# Changing a nanobody against a Porphyromonas DUF4810 protein

Target, a DUF4810 domain-containing protein from Porphyromonas: MRHLYPVRGVLCALGALLLSSCATTPSLYGWGNYEATSYAVAKTPSEQNLQRLIQVYEELITHPKGTRQLPPPGICAEYGYLLIKQGKPEEGRKLLEREIALYPESSIFIQTLLKRLF

Starting nanobody: QVQLVESGGGLVQAGGSLRLSCAASGRNKRPKAMGWFRQAPGKEREIVGAIDEILESIYYADSVRGRVTISRDYAQNTVYLQMNSLKPEDTAVYYCAARTGYVGTSGYEESDFDYWGQGTQVTVSS

Predicted structure:
Amino acid sequence: MRHLYPVRGVLCALGALLLSSCATTPSLYGWGNYEATSYAVAKTPSEQNLQRLIQVYEELITHPKGTRQLPPPGICAEYGYLLIKQGKPEEGRKLLEREIALYPESSIFIQTLLKRLF
Amino acid sequence: QVQLVESGGGLVQAGGSLRLSCAASGRNKRPKAMGWFRQAPGKEREIVGAIDEILESIYYADSVRGRVTISRDYAQNTVYLQMNSLKPEDTAVYYCAARTGYVGTSGYEESDFDYWGQGTQVTVSS
Repeated sequence: MRHLYPVRGVLCALGALLLSSCATTPSLYGWGNYEATSYAVAKTPSEQNLQRLIQVYEELITHPKGTRQLPPPGICAEYGYLLIKQGKPEEGRKLLEREIALYPESSIFIQTLLKRLF
Repeated sequence: QVQLVESGGGLVQAGGSLRLSCAASGRNKRPKAMGWFRQAPGKEREIVGAIDEILESIYYADSVRGRVTISRDYAQNTVYLQMNSLKPEDTAVYYCAARTGYVGTSGYEESDFDYWGQGTQVTVSS
């Protein structure tokens, strides 16, 4: 009487478990529609495309996703700069300062930018 | 798609303090701005102050500056209005309001807010 060890069955089960583990890689930040929307503005700088990008900025700031639950790096700075260019310098300054608060490593760059703009 | 419920109103003597609360519930608990308005008898509704969640800034109307503080508890989705040195002219119905739609800029006029609470009465006796 011979017993067959289910070695191949065990390897398939282990392989399936490993594949399942490799299928999930959570992102630090959720970018939503930023990439496509920012590209659309760069390609066709229309008022409609700009308004869509502003909506993306505001959503990323108020409903951040990703494991960090923070606005992604650069978003507050980019929206702040846009507000300055639109003639809203005090609002833009506040967003640039918020970028420093969220990402202190940006401090020297943002403070240099603030000096040039104000 | 946000419900706002004010609480903490009541009767207080002049010089006293009162803290109002506004609890937000529903689908959009983190609106882009939250504001406090008031309406005294026979007067138009006016801004008291607001917190802007985009700019992380707080606005106070000149009539209350230095006497009120707006704060937020993100875990409870609640905004507070702390009022100190109360005067009889602060007697009003106080409303919590929310801005949930696209803004593009900050603005604190009544028409800039799309959701409103029921109001809570504050009465300051002389």

The site was mostly helical, with the target's Glu58 near the middle of the interface. The binder's CDR1 lay by target His63, CDR2 reached Glu91, Lys94, Leu95 and Arg98, and CDR3 met Gln51, Gln55 and Lys88. Residues are numbered sequentially along each chain, not by an antibody scheme.

All structures and binding effects here came from computation, not measurement. Each trial changed the baseline, meaning the best binder so far.

## Trial 1

With isoleucine 54 to proline, the binder was predicted to bind far less avidly. This CDR2 isoleucine had packed against target Glu58, Ile61, Thr62, Tyr79 and Leu95, while its backbone hydrogen-bonded to Arg98. The variant had no reliable pose. Proline probably filled that patch poorly and constrained the loop.

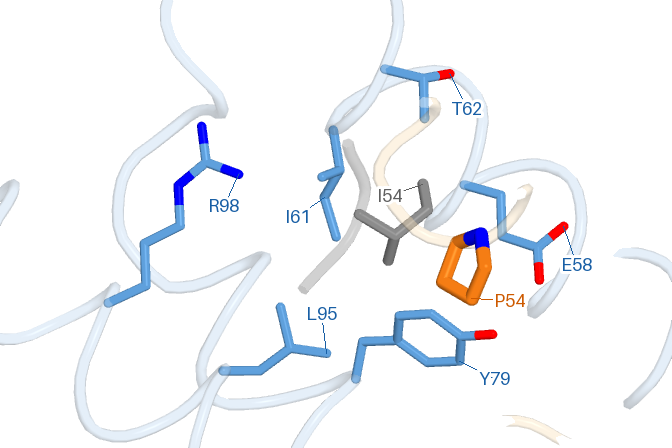
Isoleucine 54 to proline by target Glu58, Ile61, Thr62, Tyr79, Leu95 and Arg98, with the old side chain gray, the new one orange and target residues blue. Dashes in these pictures mark polar contacts in a single prediction; only those that persist from model to model count as bonds in the text.

## Trial 2

Lysine 32 to proline, glutamate 56 to valine and tyrosine 102 to phenylalanine together gave a predicted loss of affinity. Binder Lys32 and Glu56 had formed salt bridges with target Glu58 and Arg98 respectively, and binder Tyr102 had rested on the target's Gln51, Ile54 and Gln55. No dependable pose emerged, and no single change could be blamed.

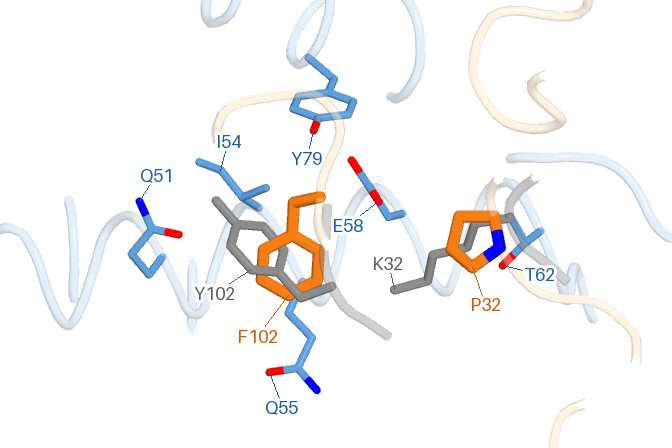
Tyrosine 102 to phenylalanine and lysine 32 to proline, near target Gln55, Glu58 and Thr62.

## Trial 3

The glutamate 56 to glycine variant engaged the target less strongly than the baseline in the model, and its placement was uncertain. Glycine could supply neither the packing nor the salt bridge to target Arg98, suggesting that this CDR2 side chain helped anchor the binder.

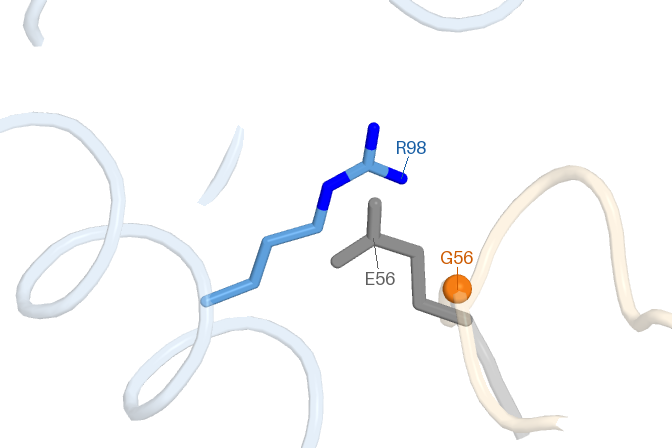
Glutamate 56 to glycine beside target Arg98.

## Trial 4

The form combining asparagine 28 to leucine, arginine 30 to phenylalanine, isoleucine 54 to threonine and glycine 104 to serine was expected to grip far less tightly. Binder Asn28 and the Arg30 backbone had hydrogen-bonded to target His63, and the binder's Gly104 backbone to target Glu58. No trustworthy pose remained. Smaller, polar threonine may have suited the patch around target Ile61 and Leu95 poorly, but it was not tested alone.

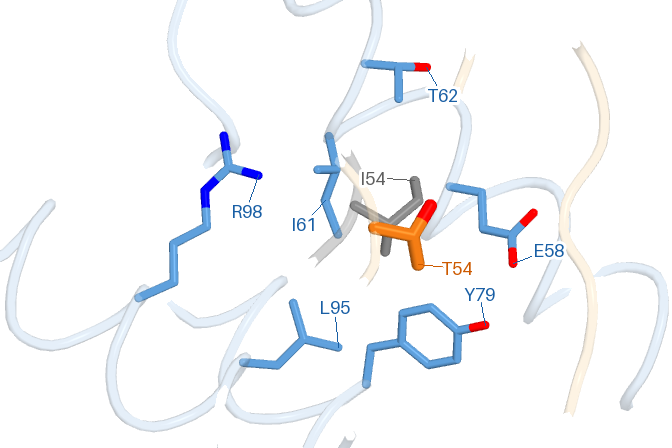
Isoleucine 54 to threonine, laid onto the earlier pose near target Ile61, Tyr79 and Leu95.

## Trial 5

As a variant of the baseline, valine 103 to asparagine was a stronger predicted binder and was carried forward. The CDR3 valine had made a backbone hydrogen bond to target Glu58, whereas asparagine only grazed Glu58 and Lys88. Binder Lys32 also lost its salt bridge. The contacts did not explain the gain.

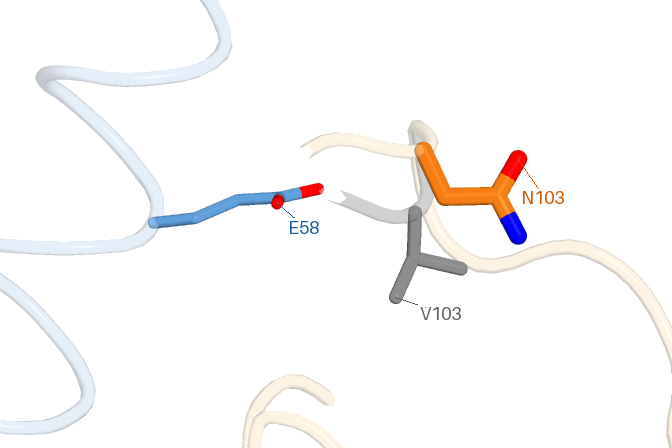
Valine 103 to asparagine near target Glu58.

## Trial 6

Changing serine 57 to aspartate was predicted to make recognition deteriorate sharply. The CDR2 serine had packed against target Lys94. Although an acid might have paired with that lysine, the variant found no reliable pose, and the reason was unclear.

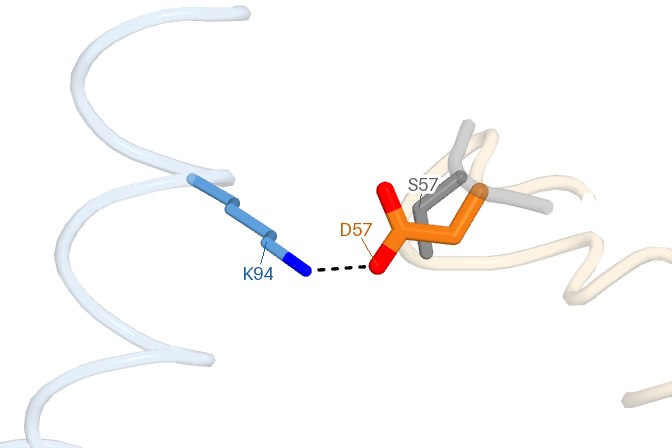
Serine 57 to aspartate near target Lys94.

## Trial 7

With glutamate 53 to aspartate, glycine 101 to phenylalanine, tyrosine 102 to phenylalanine and threonine 105 to asparagine, the binder was expected to bind more avidly. This became the baseline.

The ring at binder position 102 moved from the target's Ile54 and Gln55 to Glu58, Tyr79, Leu83 and Glu91, a partly hydrophobic surface that plausibly suited phenylalanine. In the binder, Asp53 kept the backbone bond to target Arg98, Phe101 had no steady contact, and Asn105 brushed target Lys88. Binder Asn103 gained a backbone bond to target Glu58, while binder Ile54 left target Ile61 and Tyr79. Credit could not be divided among the changes.

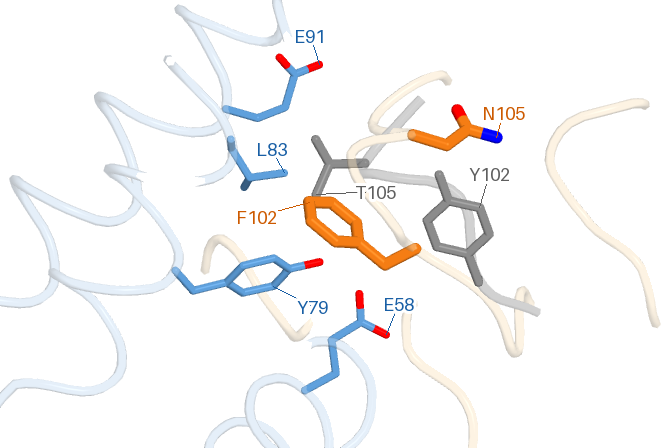
Tyrosine 102 to phenylalanine and threonine 105 to asparagine by target Glu58, Tyr79, Leu83 and Glu91, with the old binder laid onto the new pose.

## Trial 8

Aspartate 52 to asparagine brought a predicted gain of affinity and was kept. Neither residue touched the target steadily, so removing the charge probably acted indirectly, perhaps through the shape of CDR2. Binder Lys32 gained packing and a hydrogen bond with target Thr62, and binder Ile54 regained target Ile61, although binder Phe102 lost target Leu83.

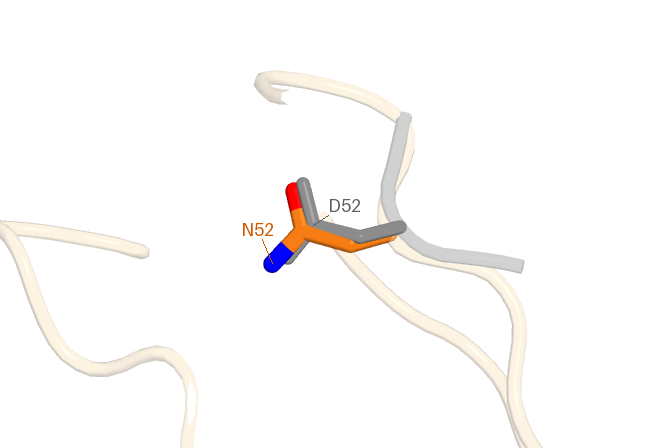
Aspartate 52 to asparagine, with no target residue close enough to draw.

## Trial 9

The serine 57 to aspartate variant of this newer baseline engaged the target about as strongly in the model, and was not kept. Serine now had no steady contact, while aspartate formed a salt bridge with target Lys94. The cost of burying charges may have offset their attraction. The contrast with trial 6 suggested that the surrounding sequence mattered.

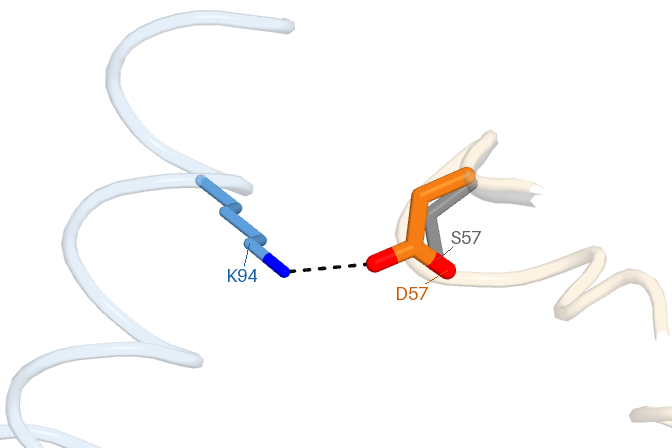
Serine 57 to aspartate beside target Lys94.

## Trial 10

The serine 106 to threonine form was predicted to grip far less tightly. Both CDR3 residues packed on and hydrogen-bonded to target Glu91. Elsewhere, binder Ile54 lost target Ile61 and Thr62, and binder Lys32 lost its bond to Thr62, despite new contacts with target Gln55, His63 and Leu95. The added methyl group may have nudged the binder out of position.

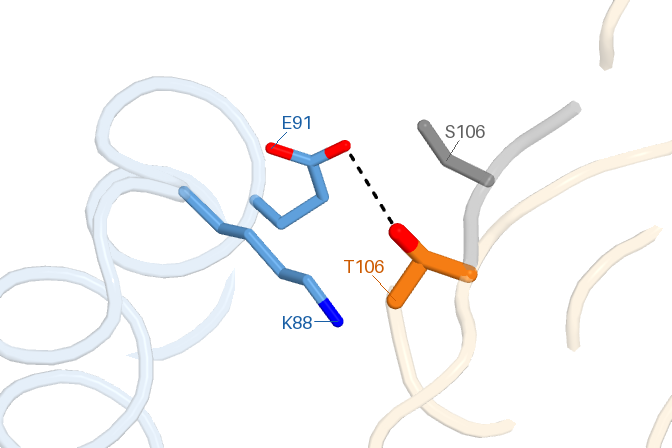
Serine 106 to threonine near target Lys88 and Glu91.

## Trial 11

The variant with aspartate 53 to glutamate, phenylalanine 101 to glycine and asparagine 103 to proline was a far weaker predicted binder, with no dependable pose. Binder Phe101 had by now settled on the target's Ile54, Gln55 and Glu58, packing that glycine could not provide. Proline lacks the backbone NH with which binder Asn103 probably bonded to Glu58. Binder Asp53 had bonded to target Arg98 through its backbone. The individual effects were not separated.

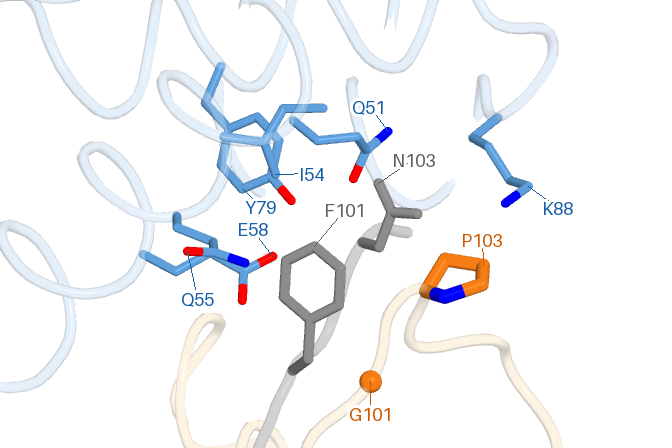
Asparagine 103 to proline and phenylalanine 101 to glycine, laid onto the earlier pose near target Ile54, Gln55 and Glu58.

## Trial 12

After asparagine 105 to aspartate, recognition was expected to deteriorate. Either residue merely brushed target Lys88, so the new charge earned no salt bridge. Binder Phe101 came off the target's Ile54, Gln55 and Glu58, which apparently outweighed new packing on target Leu83 and Leu95.

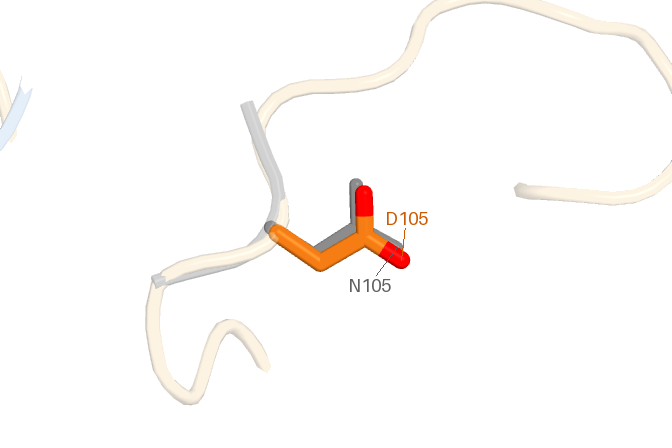
Asparagine 105 to aspartate, with no target residue within drawing range.

## Trial 13

With aspartate 53 to threonine, the binder was predicted to bind far less avidly and could not be placed reliably. Aspartate had bonded to target Arg98 only through its backbone. Its side chain may have supported the CDR2 conformation or favored the nearby positive charge.

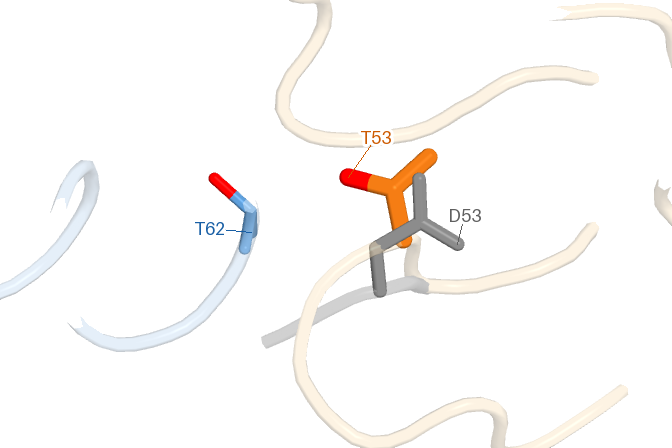
Aspartate 53 to threonine, laid onto the earlier pose near target Thr62.

## Trial 14

Phenylalanine 102 to arginine caused a large predicted loss of affinity and left the pose unresolved. The ring had packed on target Glu58, Tyr79 and Glu91, with a backbone bond to Glu58. Despite those acids, the spot seemed to prefer an aromatic ring to a flexible positive side chain.

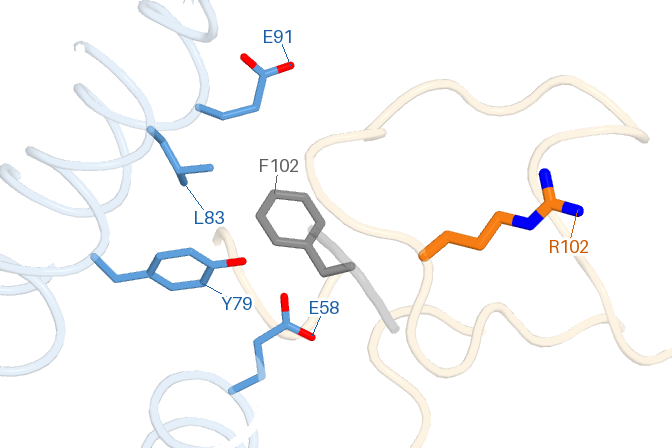
Phenylalanine 102 to arginine, laid onto the earlier pose among target Glu58, Tyr79, Leu83 and Glu91.

## Trial 15

The variant with lysine 29 to serine, lysine 32 to proline and serine 57 to aspartate engaged the target more strongly in the model and became the baseline. Binder position 29 made no steady contact either way. Binder Pro32 kept the packing on target Thr62 but gave up lysine's hydrogen bond to it, salt bridge with Glu59 and packing on Glu58. Binder Asp57 paired with target Lys94, and binder Phe101 gained target Gln51. Since Asp57 alone had been neutral, the CDR1 changes probably contributed, perhaps by stiffening that loop.

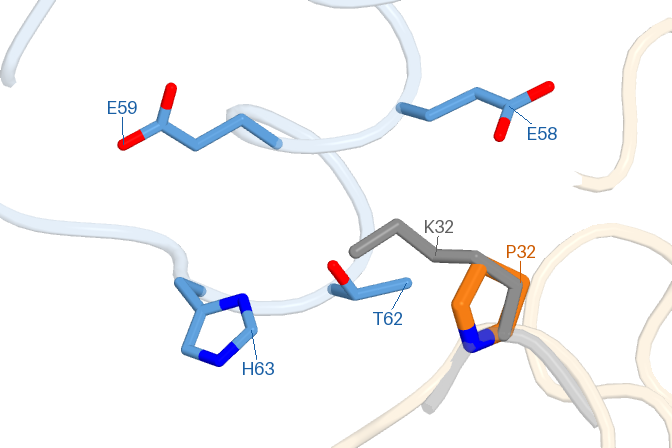
Lysine 32 to proline near target Glu58, Glu59, Thr62 and His63.

## Trial 16

The asparagine 103 to phenylalanine form was expected to grip far less tightly. Asparagine had hydrogen-bonded to target Gln51. Phenylalanine lost that bond, packed on the target's Ile54, kept the backbone bond to Glu58 and added one to Tyr79. A small polar side chain seemed to fit better, despite the ring's new contacts.

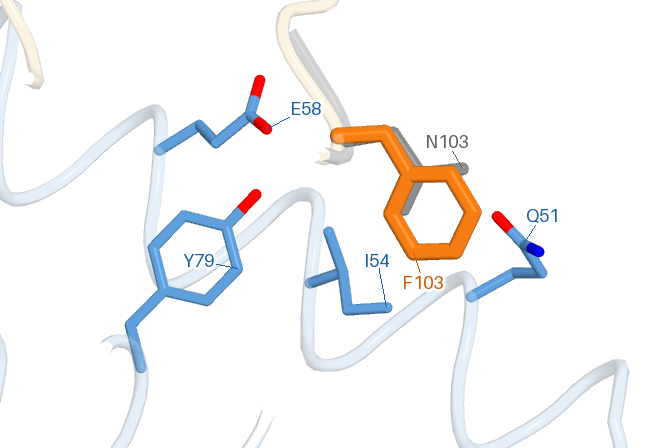
Asparagine 103 to phenylalanine by target Gln51, Ile54, Glu58 and Tyr79.

## Trial 17

The variant with aspartate 53 to serine, glutamate 56 to aspartate and serine 106 to tyrosine was a far weaker predicted binder. Binder Ser53 kept the backbone bond to target Arg98, but the shorter Asp56 lost the salt bridge. Binder Tyr106 traded the hydrogen bond to target Glu91 for bonds to Glu58 and Tyr79, packing on Tyr79, Leu83 and Glu91. Despite other new contacts, binder Ile54 lost target Thr62 and Leu95, and binder Arg30 left target His63. Any of the changes could have contributed.

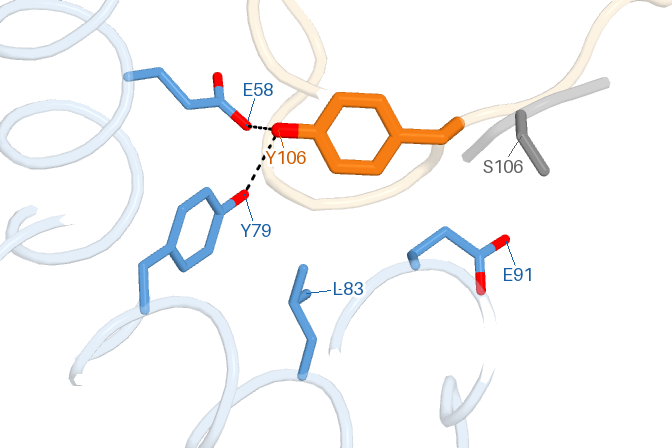
Serine 106 to tyrosine among target Glu58, Tyr79, Leu83 and Glu91.

## Trial 18

Changing glycine 104 to isoleucine was predicted to make recognition deteriorate sharply. Glycine had only skimmed target Tyr79, Leu83, Lys88 and Glu91. Isoleucine packed on Leu83, Gln86 and Lys88 and made a backbone bond to Lys88. However, binder Phe101 lost target Gln51 and Glu58, and binder Leu55 lost target Lys94, suggesting that the bulk displaced more useful contacts.

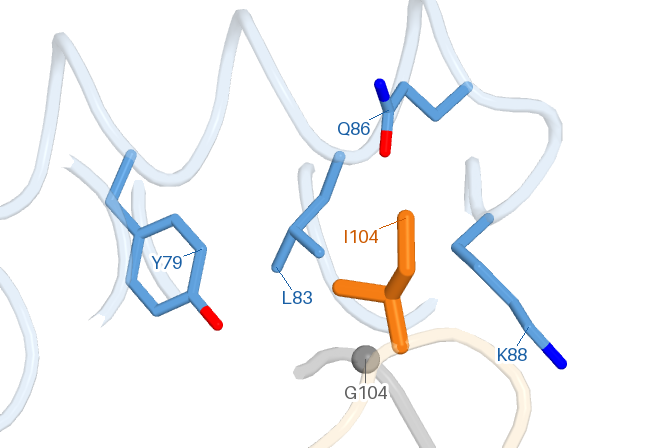
Glycine 104 to isoleucine near target Tyr79, Leu83, Gln86 and Lys88.

## What the predictions favor

The best design came from trial 15 and carried the changes from trials 5, 7 and 8 as well. It had a confidently modelled interface and was predicted to bind far better than the start.

Final nanobody: QVQLVESGGGLVQAGGSLRLSCAASGRNSRPPAMGWFRQAPGKEREIVGAINDILEDIYYADSVRGRVTISRDYAQNTVYLQMNSLKPEDTAVYYCAARTFFNGNSGYEESDFDYWGQGTQVTVSS

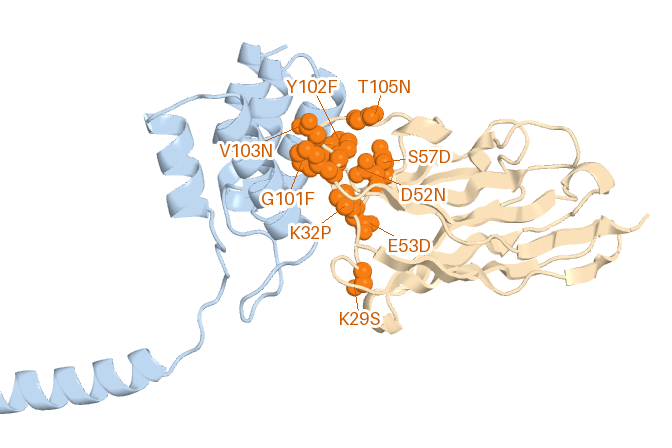
The final complex, with the target pale blue, the binder pale orange and side chains that differ from the start as orange spheres.

In CDR2, the predictions favored hydrophobic Ile54 against target Ile61, Thr62 and Leu95, and an acid at 56 long enough to reach target Arg98. Binder Leu55 lay on target Glu91 and Lys94. Asn52 and Asp53 seemed to support this loop, while the value of Asp57 depended on context.

In CDR3, they favored aromatic rings at 101 and 102 around target Glu58, asparagine at 103 near target Gln51, glycine at 104, a neutral residue at 105 and serine at 106 against target Glu91. In CDR1, Arg30 and Pro32 rested on target His63 and Thr62 respectively.

The predictions argued against proline at binder position 54, threonine at 53, shortening Glu56, arginine at 102 and extra bulk at 103, 104 or 106. New contacts tended not to pay when they came at the expense of the packing by the binder's Ile54 or Phe101.